Student: The target is a DUF3509 domain-containing protein from Deinococcus.

Target sequence: MDMATFRHQVELADFPAGVEVSAHPEGQGWRLRAQGGSGGLELLLTDGAADMYGDAPAVSAALSQLRRQALAGLPDAHPDGTLERLVFVAD

Starting minibinder: SPPRELEERRTIGGRRARARHALYDSGIVNVEIALGPDQPDDAATQAEFDAFVDDVAADLVILGFDVEEPIDRERARARVRARRRPQ

Here is the predicted structure of the unmutated complex.
């Protein structure tokens, strides 16, 4: 995944103010993260999902899912500081 | 040929939910959605599961598919069928 393309997709997704969105490599995929206030949410987007559906559509769907959760209210971080994690189209 | 298969996972009401995608060469995708071994027994958990089913359908639209309606729904299971849109 090209990071410049990712940032463009994040802008198009139009996240609520105060929500920071990032992506980090993790295993054979990307860990996407939406953070705001005392909480946040992670989503694992696997290379398999991107191969199956196409890079751009897969990223767009993953960001849409994160945005829906951000609008509904990001969950608080767990007591150990880790965030709730979704797996979007795992292999 | 066998379909390509992938799985989405989510926690709902402290229970595991999953959506297993099967994409066929024809451009048909079936997504089998299930909530863990216990059945939903309260309105909040049921509403959250229904929302997950709706999210799967919405995501398929973003992925380039037309979702067949009505979605086949039960209390703790659903099946979403969709067809890839022609360009």
């Amino acid at each position: 995944m090209d990071m410049a393309t990712f940032r463009h997709q994040v802008e198009l997704a139009d996240f609520p103010a105060g929500v920071e969105v990032s992506a980090h490599p993790e295993g054979q995929g990307w860990r996407l993260r939406a953070q705001g206030g005392s909480g946040g949410l992670e989503l694992l987007l696997t290379d398999g999902a991107a191969d199956m559906y196409g890079d751009a559509p897969a990223v767009s769907a993953a960001l849409s899912q994160l945005r829906r959760q951000a609008l509904a209210g990001l969950p608080d971080a767990h007591p150990d500081g880790t965030l709730e994690r979704l797996v979007f189209v795992a292999d | 040929s066998p379909p390509r298969e992938l799985e989405e996972r989510r926690t709902i009401g402290g229970r595991r939910a999953r959506a297993r995608h099967a994409l066929y060469d024809s451009g048909i995708v079936n997504v089998e959605i299930a909530l863990g071994p216990d059945q939903p027994d309260d309105a909040a958990t049921q509403a959250e599961f229904d929302a997950f089913v709706d999210d799967v359908a919405a995501d398929l639209v973003i992925l380039g598919f037309d979702v067949e309606e009505p979605i086949d729904r039960e209390r703790a299971r659903a099946r979403v069928r969709a067809r890839r849109r022609p360009q």

Tutor: Every structure and outcome here is predicted, and none comes from measurement.

Student: The first design carries E7K, L23F and I62R. Originally, binder E7 grazes target V87 and V89, L23 rests on target M52, and I62 on target S60 and A61. What happens?

Tutor: The calculation strongly disfavors it, and no reliable pose emerges. Larger side chains at 23 and 62 may fit poorly, but no single mutation can be blamed. The starting sequence remains the working design.

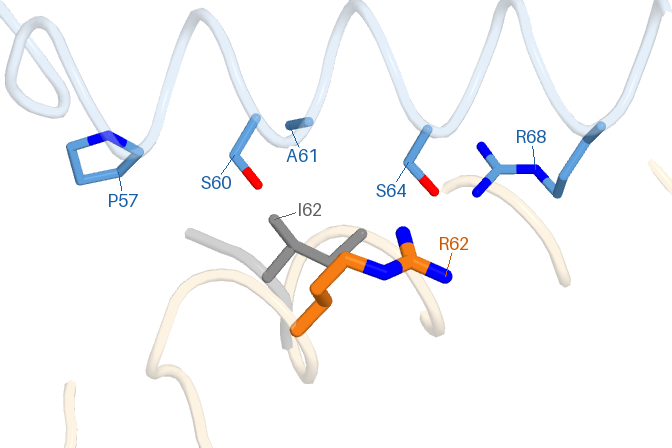
I62R overlaid on the earlier pose near target S60 and A61, with the old side chain gray, the new one orange and target residues blue. These views use one predicted model apiece and draw its polar contacts as dashes; the description keeps to bonds found in a majority of the models.

Student: What about L6W? This leucine in the binder's first strand sits against target A49, M52, Y53, V89 and A90.

Tutor: It is heavily disfavored, and the binder cannot be placed with confidence. That largely hydrophobic pocket probably has room for leucine but not for tryptophan's double ring.

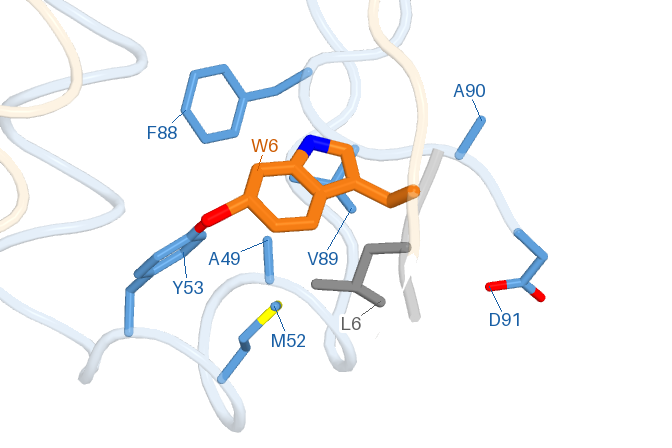
L6W among target A49, M52, Y53, V89 and A90.

Student: And E8D, R9Q and R10A? Binder E8 lies on target F88, R9 contacts target V87 and pairs with its backbone, and R10 touches target L86 and hydrogen-bonds to Q65.

Tutor: This design is disfavored. D8 contacts target V89 instead, as does binder H21, while Q9 only brushes V87 and A10 has no lasting contact. Losing the backbone pairing plausibly loosens the strand.

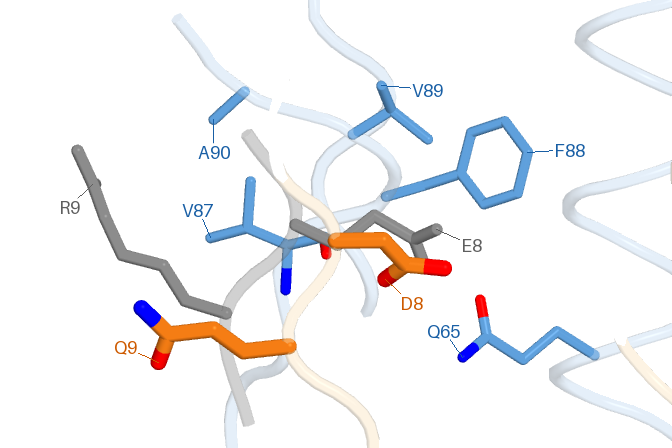
E8D and R9Q beside target V87, F88 and V89.

Student: Next come E7D, E8Q and L23D. The old residues lie by target V87 and V89, on F88, and on M52, respectively.

Tutor: The calculation disfavors them sharply, giving no dependable pose. Putting a charged aspartate against methionine could be costly, though the other mutations may contribute.

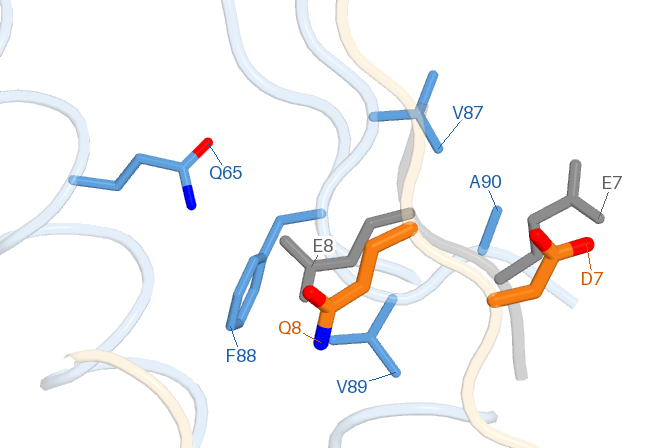
E7D and E8Q overlaid on the earlier pose near target V87, F88 and V89.

Student: What does E8K do alone, at the position resting on target F88?

Tutor: It is strongly disfavored, with no convincing placement. Reversing the charge may be the trouble, since the target's positive R68 is nearby.

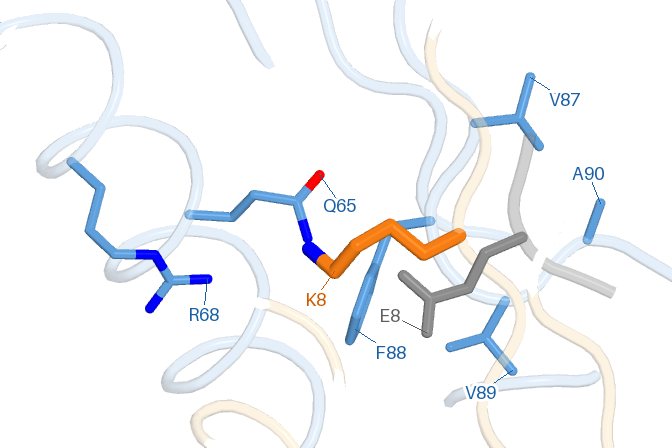
E8K overlaid on the earlier pose near target Q65, R68 and F88.

Student: How about D59A? This aspartate on the binder's helix hydrogen-bonds to target Q65 and forms a salt bridge with R68.

Tutor: The calculation favors it, and it becomes the working design. A59 nestles against Q65. New hydrogen bonds join binder E5 to target D91, backbone to backbone, binder T11 to target E84, and binder D55 to Q65 through a backbone group. Alanine suits helices and is easier to bury than aspartate, so it may let the partners settle together.

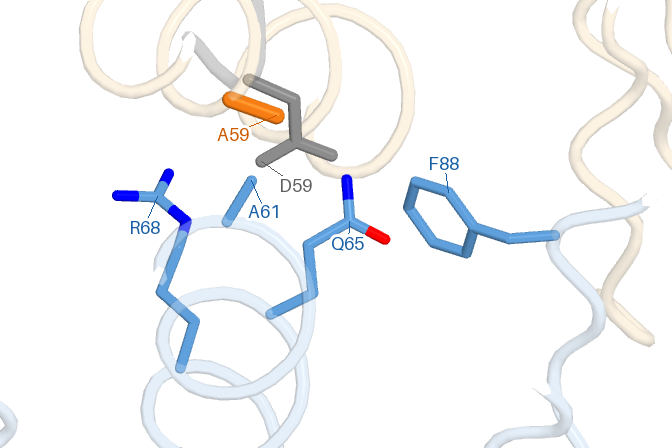
D59A beside target Q65 and R68.

Student: Then I62P, replacing the helix residue against target S60 and A61?

Tutor: That is disfavored by a wide margin. P62 keeps only A61, binder E5 loses its backbone bond to target D91, and binder R9 stops packing against target V87. Proline lacks the amide hydrogen a helix uses, so it probably distorts this segment.

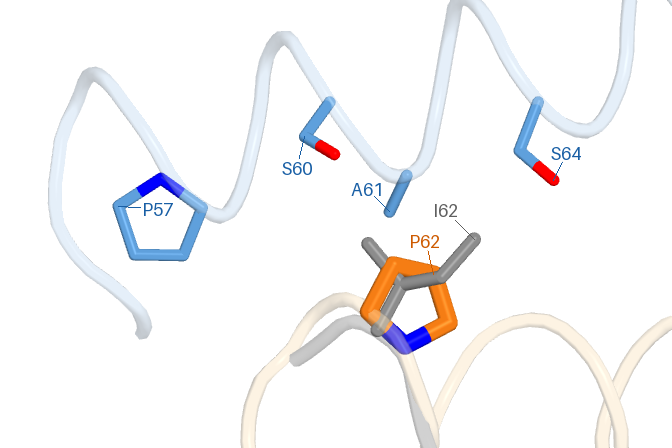
I62P beside target S60 and A61.

Student: What of E5R, A22R and V61G? Binder E5 pairs with the backbone of target D91, bringing like charges close. A22 and V61 have no stable target contact.

Tutor: This set is favored and joins D59A in the working design. R5 keeps the backbone bond and also packs against D91, although binder R20 loses its salt bridge there. R22 and G61 stay off the target. Relief of charge repulsion is a likely reason, but E5R is never tested alone.

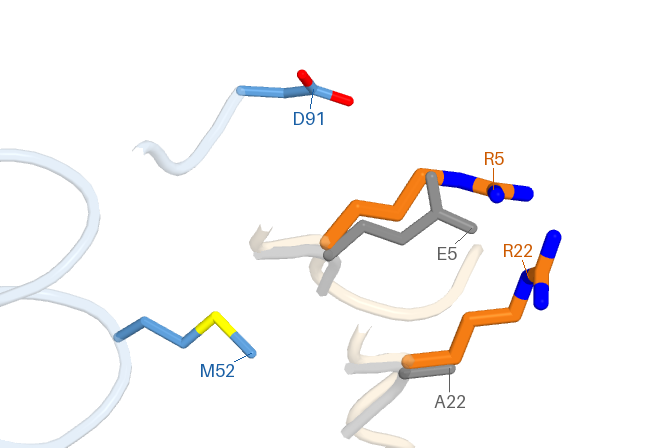
E5R and A22R with target M52 and D91.

Student: Now take R10Y, T11N and A47R. Binder R10 leans on target L86, T11 hydrogen-bonds to target E84, and A47 has no regular partner on the target.

Tutor: They are strongly disfavored. Y10 touches L86 and target Q65, hydrogen-bonding to the latter, but N11 merely skims target E84, R85 and L86. The backbone bonds from binder R5 and D55 disappear, along with R9's packing on target V87, suggesting a less well seated strand.

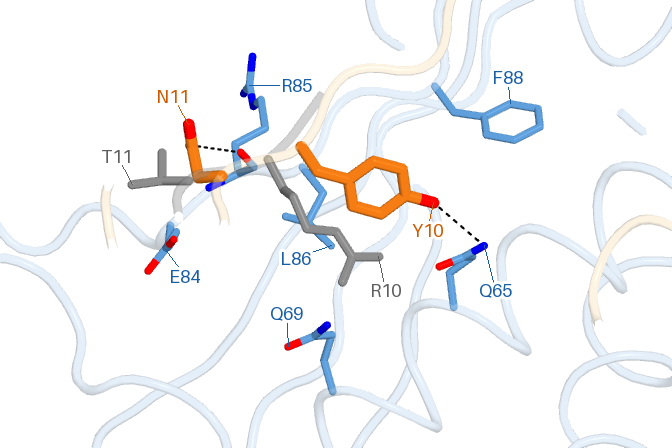
R10Y and T11N near target Q65, E84 and L86.

Student: Suppose R10Y, beside target L86, comes with N30D and A51N, at positions that do not engage the target?

Tutor: Again the calculation heavily disfavors it. Y10 keeps L86 and hydrogen-bonds to target Q65, while binder D55 loses its backbone bond to Q65. D30 and N51 add no steady contact. Suspicion falls on the shared tyrosine, though neither design isolates it.

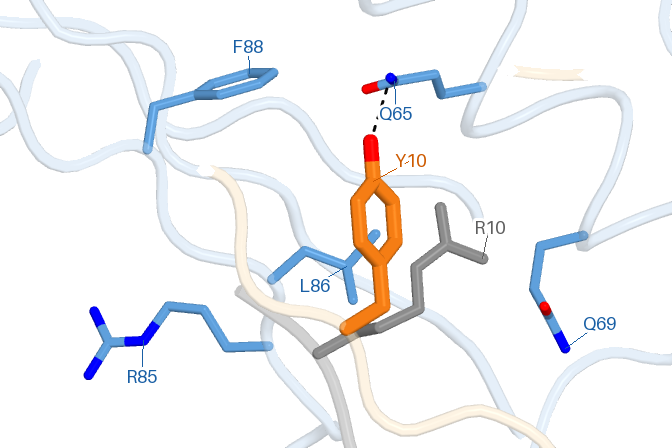
R10Y near target Q65 and L86.

Student: And A43P, at a helix position with no persistent target contact?

Tutor: The calculation is essentially indifferent, so the working design stays. P43 also stays clear of the target, and this part of the helix seems to tolerate proline.

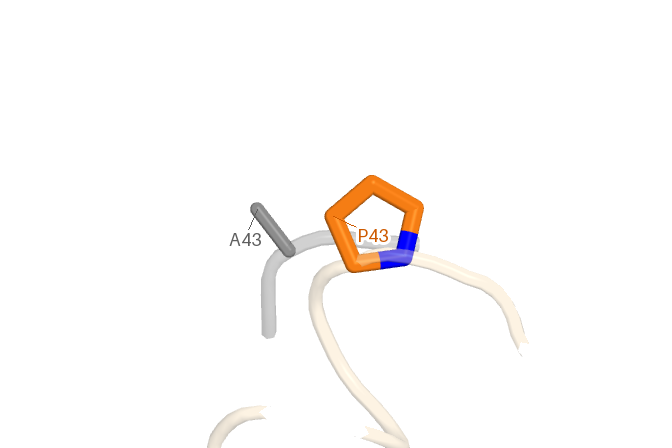
A43P, with no target residue close enough to draw.

Student: What follows from T11N, S26D and I62P? Binder T11 bonds to target E84, loop residue S26 has no steady contact, and I62 meets target S60 and A61.

Tutor: The combination is disfavored. N11 and P62 preserve those contacts, and D26 makes none. Binder A58 reaches target R68, but binder H21 no longer packs against target Y53. That loss or helix strain may be responsible.

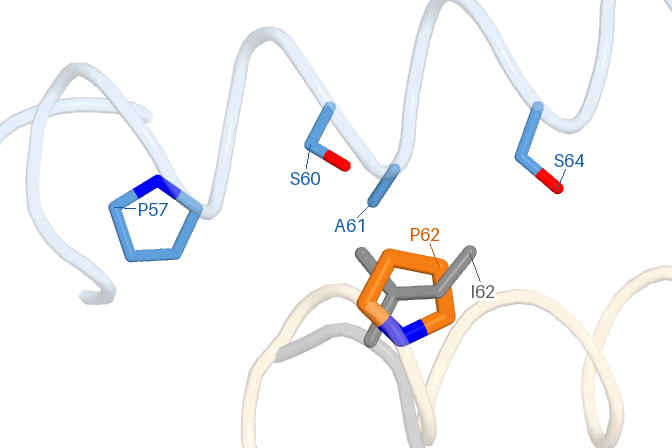
I62P near target P57, S60, A61 and S64.

Student: What if I62P, facing target S60 and A61, is the only mutation to the current working design?

Tutor: It is disfavored, though less severely than on the earlier background. P62 retains both contacts, binder A58 meets target R68, and binder D55 hydrogen-bonds to target Q69. These contacts do not explain the decline, but backbone strain would fit every design with this proline.

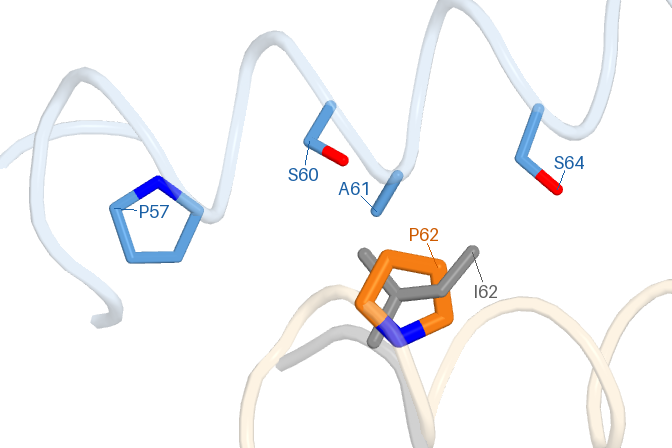
I62P facing target S60 and A61.

Student: Consider E8G, L23P and V56I. Binder E8 now bonds to target Q65 while lying on F88, L23 covers target M52 and Y53, and V56 grazes Q65.

Tutor: The design is greatly disfavored and has no trustworthy pose. Glycine and proline both tend to destabilize strands, and here they replace contacting side chains, so fold and interface may both suffer.

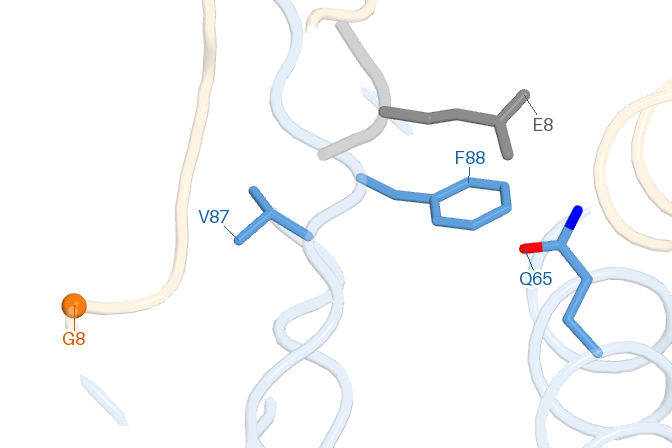
E8G overlaid on the earlier pose near target Q65, V87 and F88.

Student: How do E8V, R9L and L63Y fare? Binder E8 meets target Q65 and F88, R9 pairs with target V87, and L63 sits among target Y53, P57 and A61.

Tutor: The calculation strongly disfavors them, leaving the pose uncertain. Valine cannot supply glutamate's side-chain hydrogen bond, and tyrosine may crowd the leucine's site, but the effects cannot be separated.

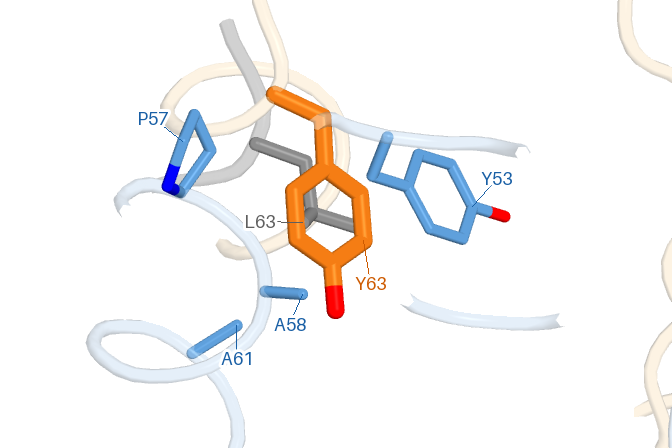
L63Y among target Y53, P57 and A61.

Student: And R10Y alone, replacing the arginine against target L86?

Tutor: It is strongly disfavored by itself. Y10 lies against target V87 instead, hinting at a shifted binder. Tyrosine's contacts vary between designs, yet it appears unsuitable in each.

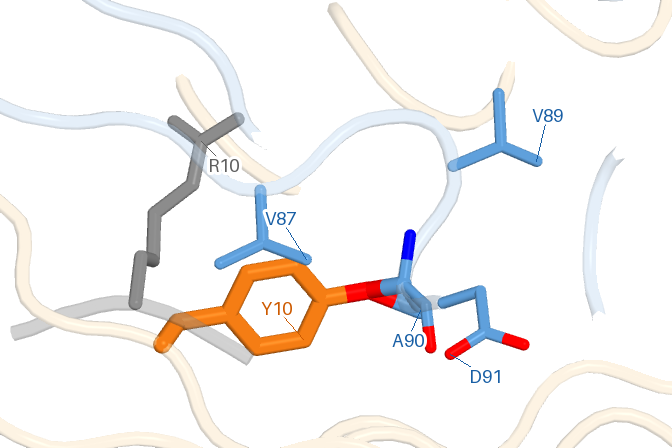
R10Y near target V87 and V89, with the old binder laid onto the new pose.

Student: Which design is best overall?

Tutor: The one carrying D59A, E5R, A22R and V61G. The calculation strongly favors it over the start, and its interface is predicted with confidence.

Its sequence: SPPRRLEERRTIGGRRARARHRLYDSGIVNVEIALGPDQPDDAATQAEFDAFVDDVAAALGILGFDVEEPIDRERARARVRARRRPQ

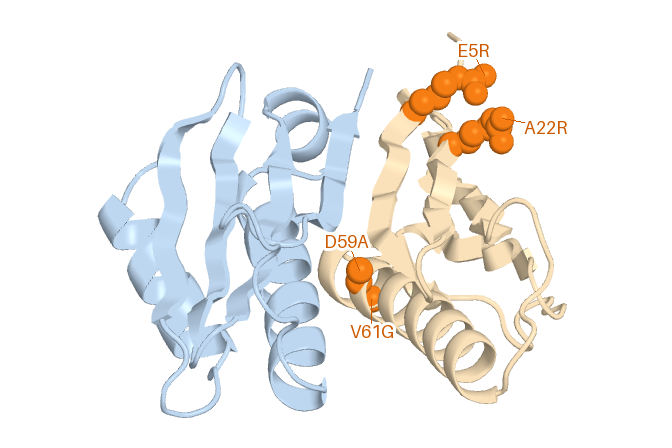
The whole final complex, with the target pale blue, the binder pale orange and side chains that differ from the start as orange spheres.

Student: What does this target want from a binder?

Tutor: The predictions favor a strand whose positions 5, 7 and 9 pair with the backbones of target D91, V89 and V87. Along it, they favor leucine at 6 in the hydrophobic pocket, glutamate at 8 by target Q65 and F88, and arginine at 10 against target L86. Arginine probably suits position 5 better than an acid, and a polar residue at 11 can bond to target E84.

In the favored design, binder H21, L23, L63 and F65 surround target Y53 with rings and nonpolar side chains. The helix offers I62 to target S60 and A61, a small alanine at 59 to target Q65, and acidic D55 to target R68.

The predictions argue against tryptophan at 6, lysine at 8, tyrosine at 10 and proline at 62. Replacing L23 or L63 also looks risky, though that evidence comes only from combined mutations.